# Designing a minibinder for a Solibacillus CC/Se motif protein

The target is a CC/Se motif family (seleno)protein from Solibacillus, possibly a single domain of it.

Target sequence: MHIELDANTKQWIQSKGKPVSVKMIQVTACCAPPVQECMTHFGKPRDLHNYAEFKIDNSAIFVEKYLLRHEKMILKLTGIGIFKTITARFS

Starting binder sequence: SEFERLLEELAGDDPEYKEMARTIIKLVEQARKEDGEEAARALAQISVQILKLTKGEGPDPEDVLAFIYRRGKKVLRQIREQRRKLNQ

Here is the predicted structure of the unmutated complex.
Amino acid sequence: MHIELDANTKQWIQSKGKPVSVKMIQVTACCAPPVQECMTHFGKPRDLHNYAEFKIDNSAIFVEKYLLRHEKMILKLTGIGIFKTITARFS
Amino acid sequence: SEFERLLEELAGDDPEYKEMARTIIKLVEQARKEDGEEAARALAQISVQILKLTKGEGPDPEDVLAFIYRRGKKVLRQIREQRRKLNQ
Repeated sequence: MHIELDANTKQWIQSKGKPVSVKMIQVTACCAPPVQECMTHFGKPRDLHNYAEFKIDNSAIFVEKYLLRHEKMILKLTGIGIFKTITARFS
Repeated sequence: SEFERLLEELAGDDPEYKEMARTIIKLVEQARKEDGEEAARALAQISVQILKLTKGEGPDPEDVLAFIYRRGKKVLRQIREQRRKLNQ
């Protein structure tokens, strides 16, 4: 898997001083079909054996093994204020 | 309400989760004012579901809240789009 991120996102991750974890979760709501969506968070995952570790400069990125079926992951910083977050897209 | 009670039960005694719960309640009430009861119910449902899936699993409350907010905006957008189609 190849991981892409811009300088802004890289700086944000480095400023946190923590690893980044990416996993798939399934979410449902009334009035909408079920959606699988990637959740990204800072910190190591609890079940490390289900993740692959990648290094980007001095930062570790853990990706859930199911997601490795994709060739590329794109990480991007989005949002503002307390809702600022890293999003993951795959191709 | 039943949603607020459930959310506070899921938050437990952790101050960060309690603050997150209060923020989610405000987001749901704003959705009710701007987009109606259906929108508020949808946002409440995804908030509880995400909290159940993530508490104790690694993510901090800050990351959980950001994800709920992002997913919630998408659901509200879908509801607004459905309403525009019905008005055509």

All structures and binding effects here are computed, and however reasonable they look, none has been measured.

1. Does K18→Q matter, at a helix 2 position of the binder with no lasting target contact? The substitution is predicted to be neutral and is not kept. Glutamine finds no partner either.

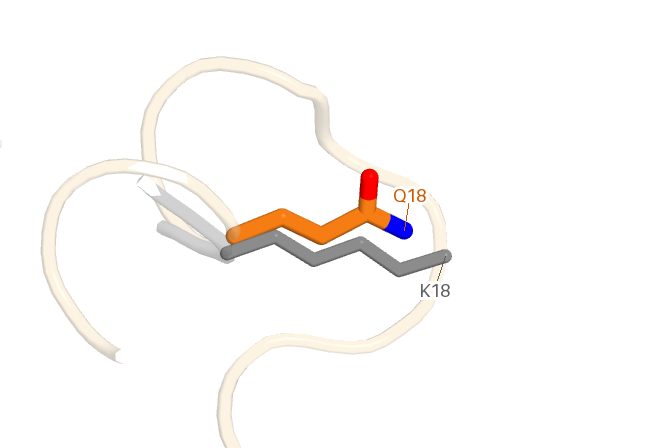
Binder K18→Q, old side chain gray and new orange, with no target residue (blue in the close-ups) near enough to draw. Only one of the repeated predictions is pictured each time, with dashes for its possible hydrogen bonds; the text counts only contacts that most of the models share.

2. What about T23→E with I46→T, where the binder's T23 has no regular partner and I46 rests against target V27 and A29? The pair is expected to help and gives the new working design. E23 reaches target F83, while T46 only grazes its old neighbors. The added contact may matter, but neither substitution is tested alone.

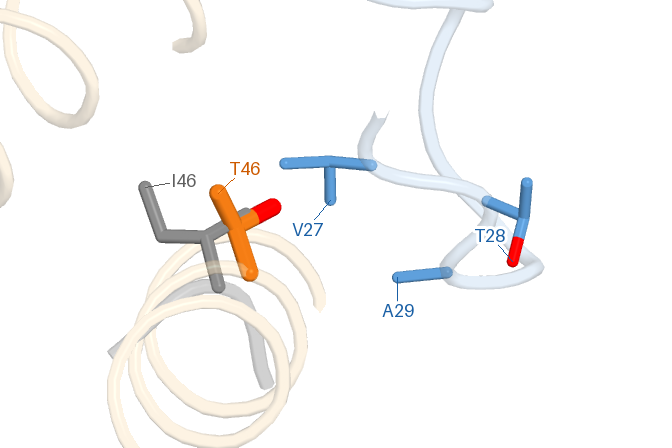
Binder I46→T beside target V27, T28 and A29.

3. Binder L65 brushes target F83; what does L65→E do? The calculation strongly disfavors it, and leucine stays. Glutamate loses the contact, and its charge probably suits this nonpolar neighborhood poorly.

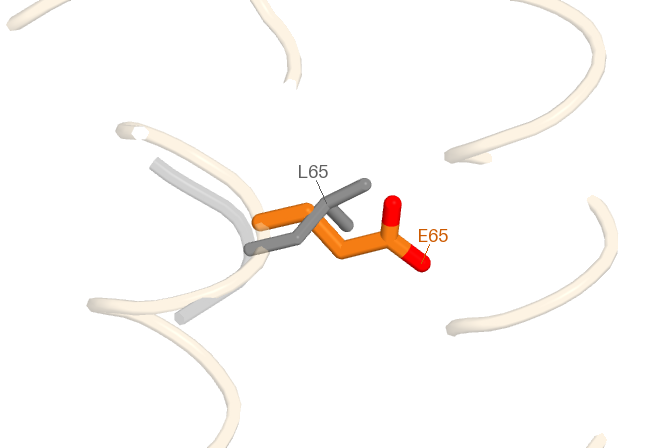
Binder L65→E, with no target residue close enough to show.

4. How do M20→I and E57→A fare, given that binder M20 lies against target I82 and F83, and E57 skims target R46? They are expected to hurt badly and are dropped. I20 loses both partners, and A57 stays near R46 without a complementary charge. Either loss could be responsible.

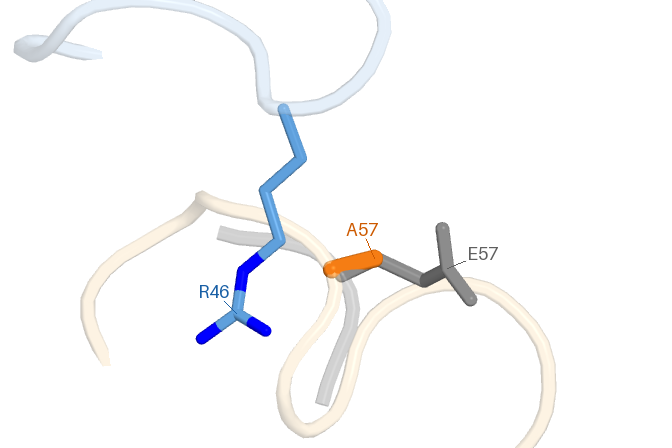
Binder E57→A near target R46.

5. Binder E62 and V64 lightly touch target K16 and M39, respectively; what follows from E62→W with V64→M? The pair is predicted to be deleterious and is set aside. W62 hydrogen-bonds to the target's I82 backbone and meets K84 and T85, while M64 stays marginal. Losing the salt bridge from binder D60 to target K18 may offset those gains.

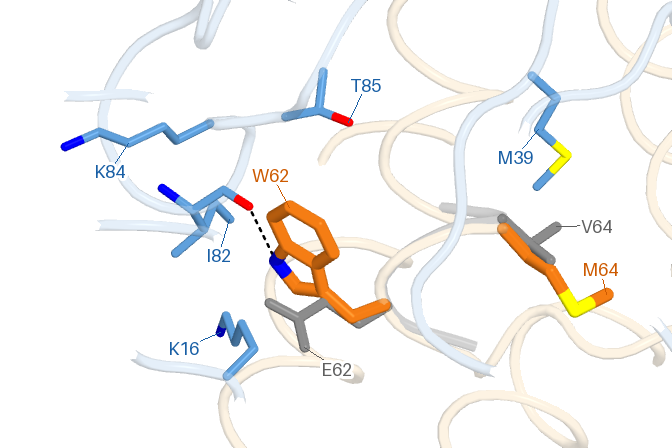
Binder E62→W and V64→M among target K16, M39, I82, K84 and T85.

6. What happens with T46→I and E57→Q, where binder T46 grazes target V27 and A29, and E57 grazes R46? The calculation is heavily against them, so neither is kept. I46 fits against target V27, A29 and V35, and Q57 still skims R46. The contacts do not explain the drop, though position 57 has again lost its charge.

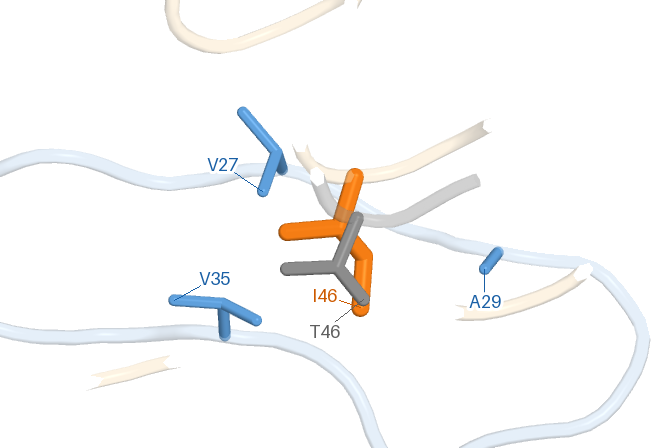
Binder T46→I with target V27, A29 and V35.

7. What does L65→F make of the binder's light contact with target F83? It is predicted to be neutral, so leucine remains. The ring touches F83 just as lightly, and presumably preserves the site's nonpolar character.

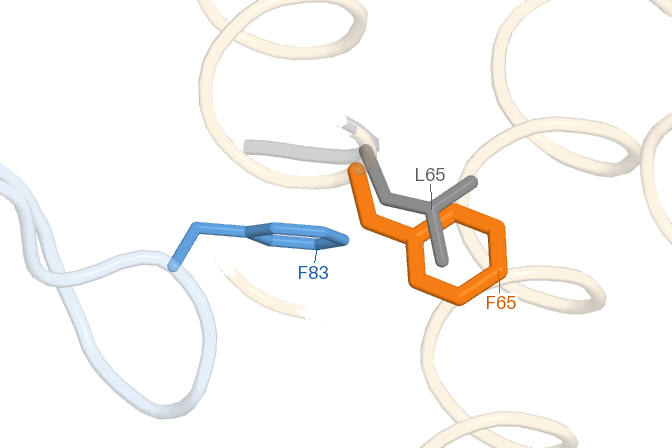
Binder L65→F beside target F83.

8. Binder E38 has no stable partner, while F67 covers target I25, E37 and M39; what of E38→D with F67→M? A large deleterious effect is predicted, and both are discarded. D38 meets target C31, but M67 retains only M39. A flexible chain probably covers these strands less well than a broad ring.

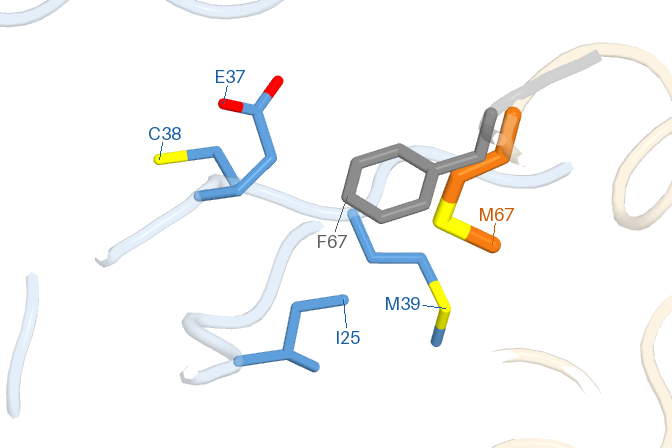
Binder F67→M with target I25, E37, C38 and M39.

9. How does T46→V go with Y69→M, when binder T46 sits loosely by target V27 and A29, and Y69 leans on F83? The pair is expected to hurt considerably and is left behind. V46 contacts V27 and M69 still reaches F83, so the contacts offer little explanation. Losing an aromatic partner for F83 is one possibility.

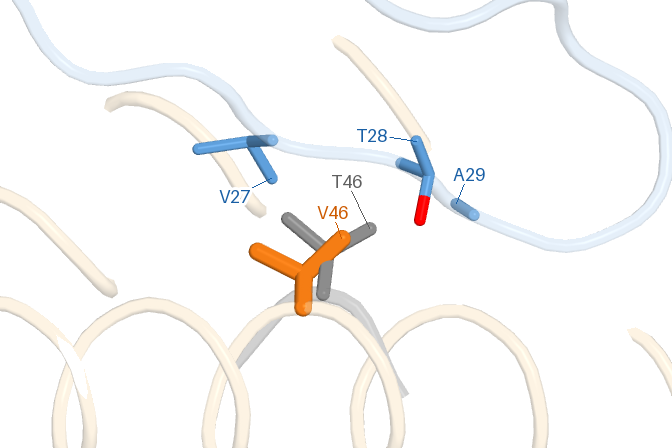
Binder T46→V near target V27, T28 and A29.

10. Consider L53→Q and F67→G: binder L53 brushes target I25 and Q26, and F67 spans I25, E37 and M39. What is the result? The pair is strongly disfavored, leaving the working design unchanged. Q53 hydrogen-bonds to the target's Q26 backbone, but G67 contacts nothing. Glycine likely leaves a hole and may also loosen helix 4.

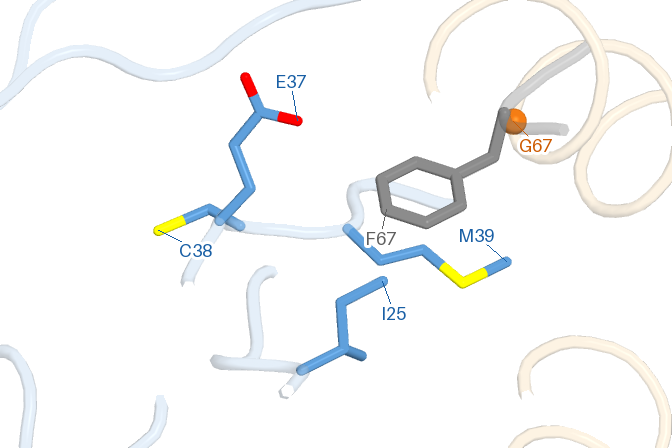
Binder F67→G with target I25, E37, C38 and M39.

11. The backbone of binder G56 hydrogen-bonds to target R46, and binder R70 rests on target T87; what do G56→E and R70→Y change? They are predicted to be neutral and are not adopted. The bond survives, as it needs no particular side chain, and Y70 adds target I80 to T87 without evident benefit.

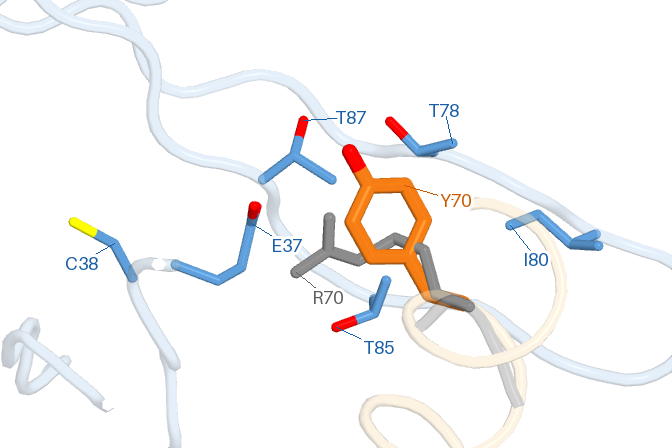
Binder R70→Y near target E37, C38, I80 and T87.

12. What about D60→E and R71→Q, where binder D60 forms a salt bridge with target K18, and R71 another with target E37? The calculation favors the pair, and both enter the working design. Both bridges disappear, though Q71 still touches E37, and binder F67 gains target V27. Better nonpolar packing may outweigh the bridges, which often contribute little when exposed to water.

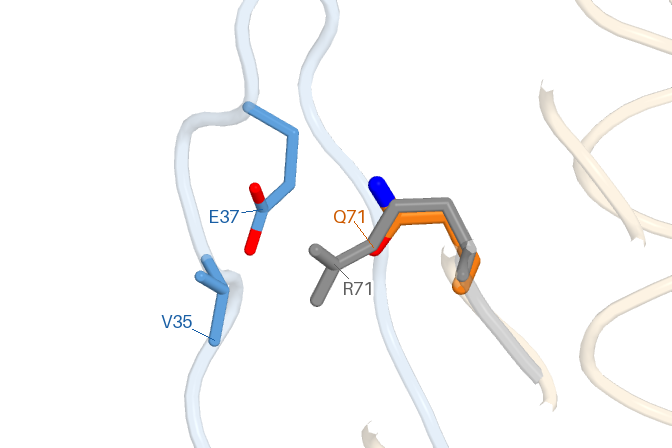
Binder R71→Q beside target V35 and E37.

13. With binder L65 now resting against target F83, how does L65→F fare? This time it is predicted to be beneficial and is carried forward. F65 itself only grazes F83, but binder E19 gains target I82, and M20 gains I82 and F83, while a few other contacts lapse. The benefit seems indirect, and round 7 shows that it depends on the surrounding sequence.

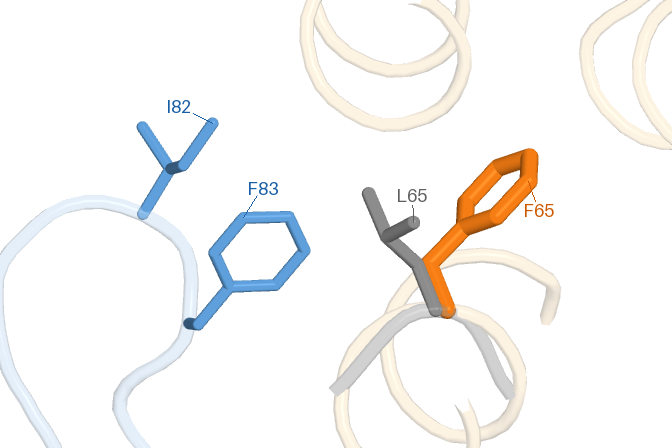
Binder L65→F with target I82 and F83.

14. Binder V64 contacts target M39, and K74 forms a salt bridge with target E37; what comes of V64→T with K74→M? No real change is expected, and the working design stands. T64 loosens its contact and M74 lies against E37 without a charge. Binder E60 picks up a bridge to target K18, perhaps compensating.

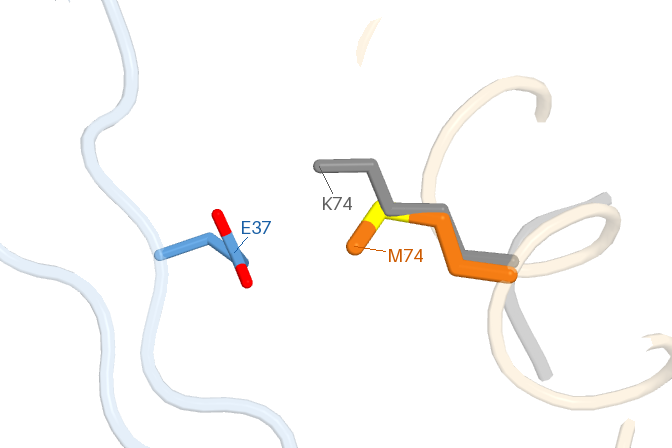
Binder K74→M beside target E37.

15. What do M20→F and P59→E do, given that binder M20 meets target I82 and F83, and P59 meets M39 and H41? They are expected to hurt and are not retained. E59 keeps its neighbors and adds a salt bridge to target K23, but F20 loses F83. As in round 4, methionine may reach this patch better than its replacement.

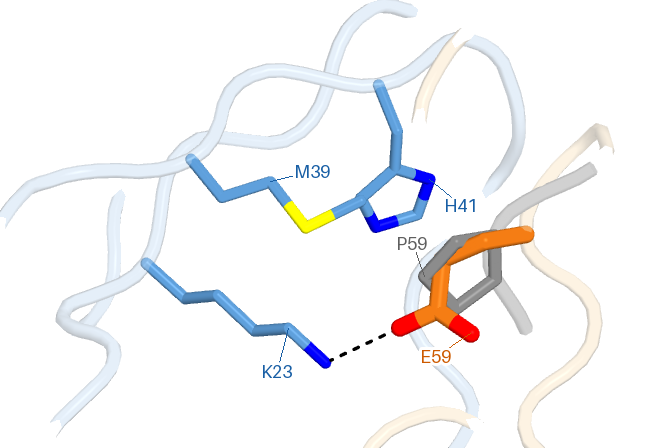
Binder P59→E with target K23, M39 and H41.

16. And P59→I with V75→T, where binder P59 lies against target M39 and H41, and V75 against P33? This pair is favored by the calculation and joins the working design. Both positions keep their partners, and binder E60 bridges to target K18. Isoleucine may fit the M39 surface better, though its effect cannot be separated from threonine's.

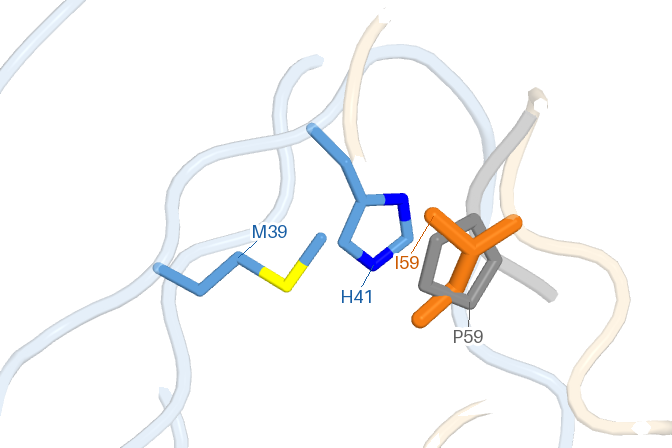
Binder P59→I against target M39 and H41.

17. Binder E16 grazes target I82 while E19 rests on it; how do E16→Y and E19→R fare? The predicted effect is neutral, and neither is kept. Both new side chains contact I82. Position 19 probably touches it through its carbon chain, making the charge secondary.

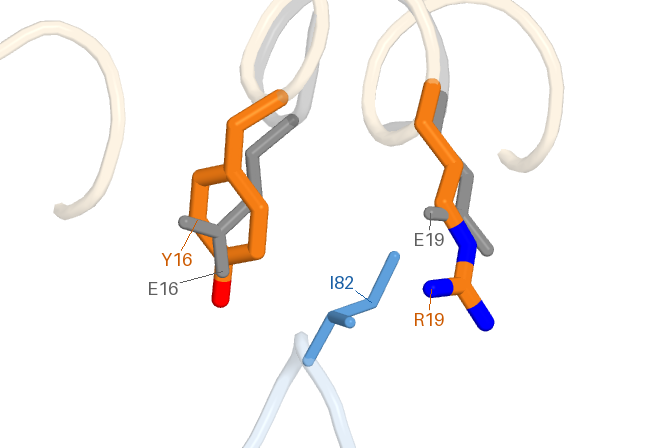
Binder E16→Y and E19→R around target I82.

18. What of E19→Q with T46→I, where binder E19 contacts target I82, and T46 skims V27, A29, A32 and V35? The calculation is indifferent, so the working design stays. Q19 keeps I82, and I46 settles against V27, A29 and V35, while contacts elsewhere are both gained and lost. Isoleucine seems tolerable here, which casts suspicion on E57→Q in round 6, although the background differs.

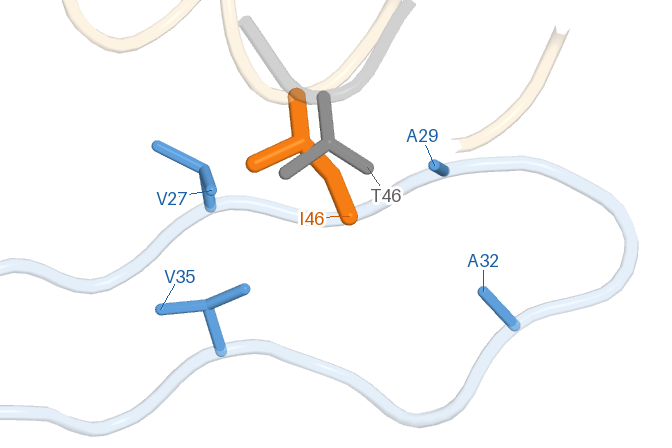
Binder T46→I among target V27, A29, A32 and V35.

The best design overall comes from round 16 and carries T23→E, I46→T, P59→I, D60→E, L65→F, R71→Q and V75→T. It is predicted to be far better than the start, with a confidently modelled interface.

Final binder sequence: SEFERLLEELAGDDPEYKEMAREIIKLVEQARKEDGEEAARALAQTSVQILKLTKGEGIEPEDVFAFIYRQGKKTLRQIREQRRKLNQ

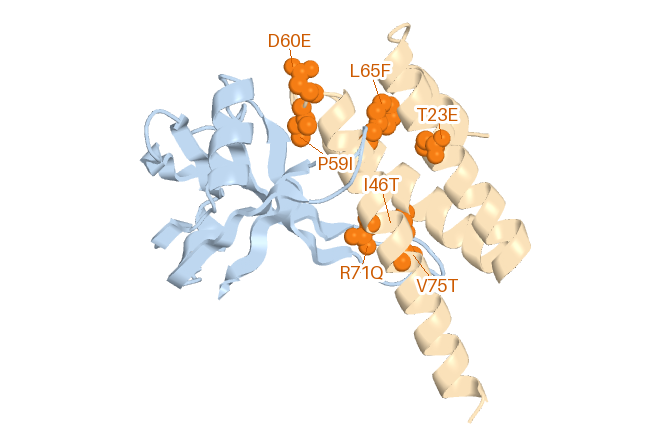
The final complex, target pale blue and binder pale orange, with side chains that differ from the start as orange spheres.

What does this target want? The predictions favor nonpolar cover for its strands: binder F67 over target I25, E37 and M39, with I50 and L53 at V27, and I59 and V64 at M39. Around target I82 and F83, they favor methionine at binder position 20, tyrosine at 69 and a hydrophobic residue at 65, where phenylalanine does best in the later background. Binder T75, Q78 and I79 meet target P33.

Polar contacts complete the modelled interface, with the binder's G56 backbone bonding to target R46, and binder D63 and R70 to the backbones of target F42 and C38. Salt bridges appear more expendable, and binder positions 19 and 46 allow some variety.

The predictions argue most directly against glutamate at binder position 65. They also caution against shrinking F67, replacing M20 or Y69, or neutralizing E57, though those substitutions are only seen in pairs. Extra contacts alone do not reliably improve predicted binding.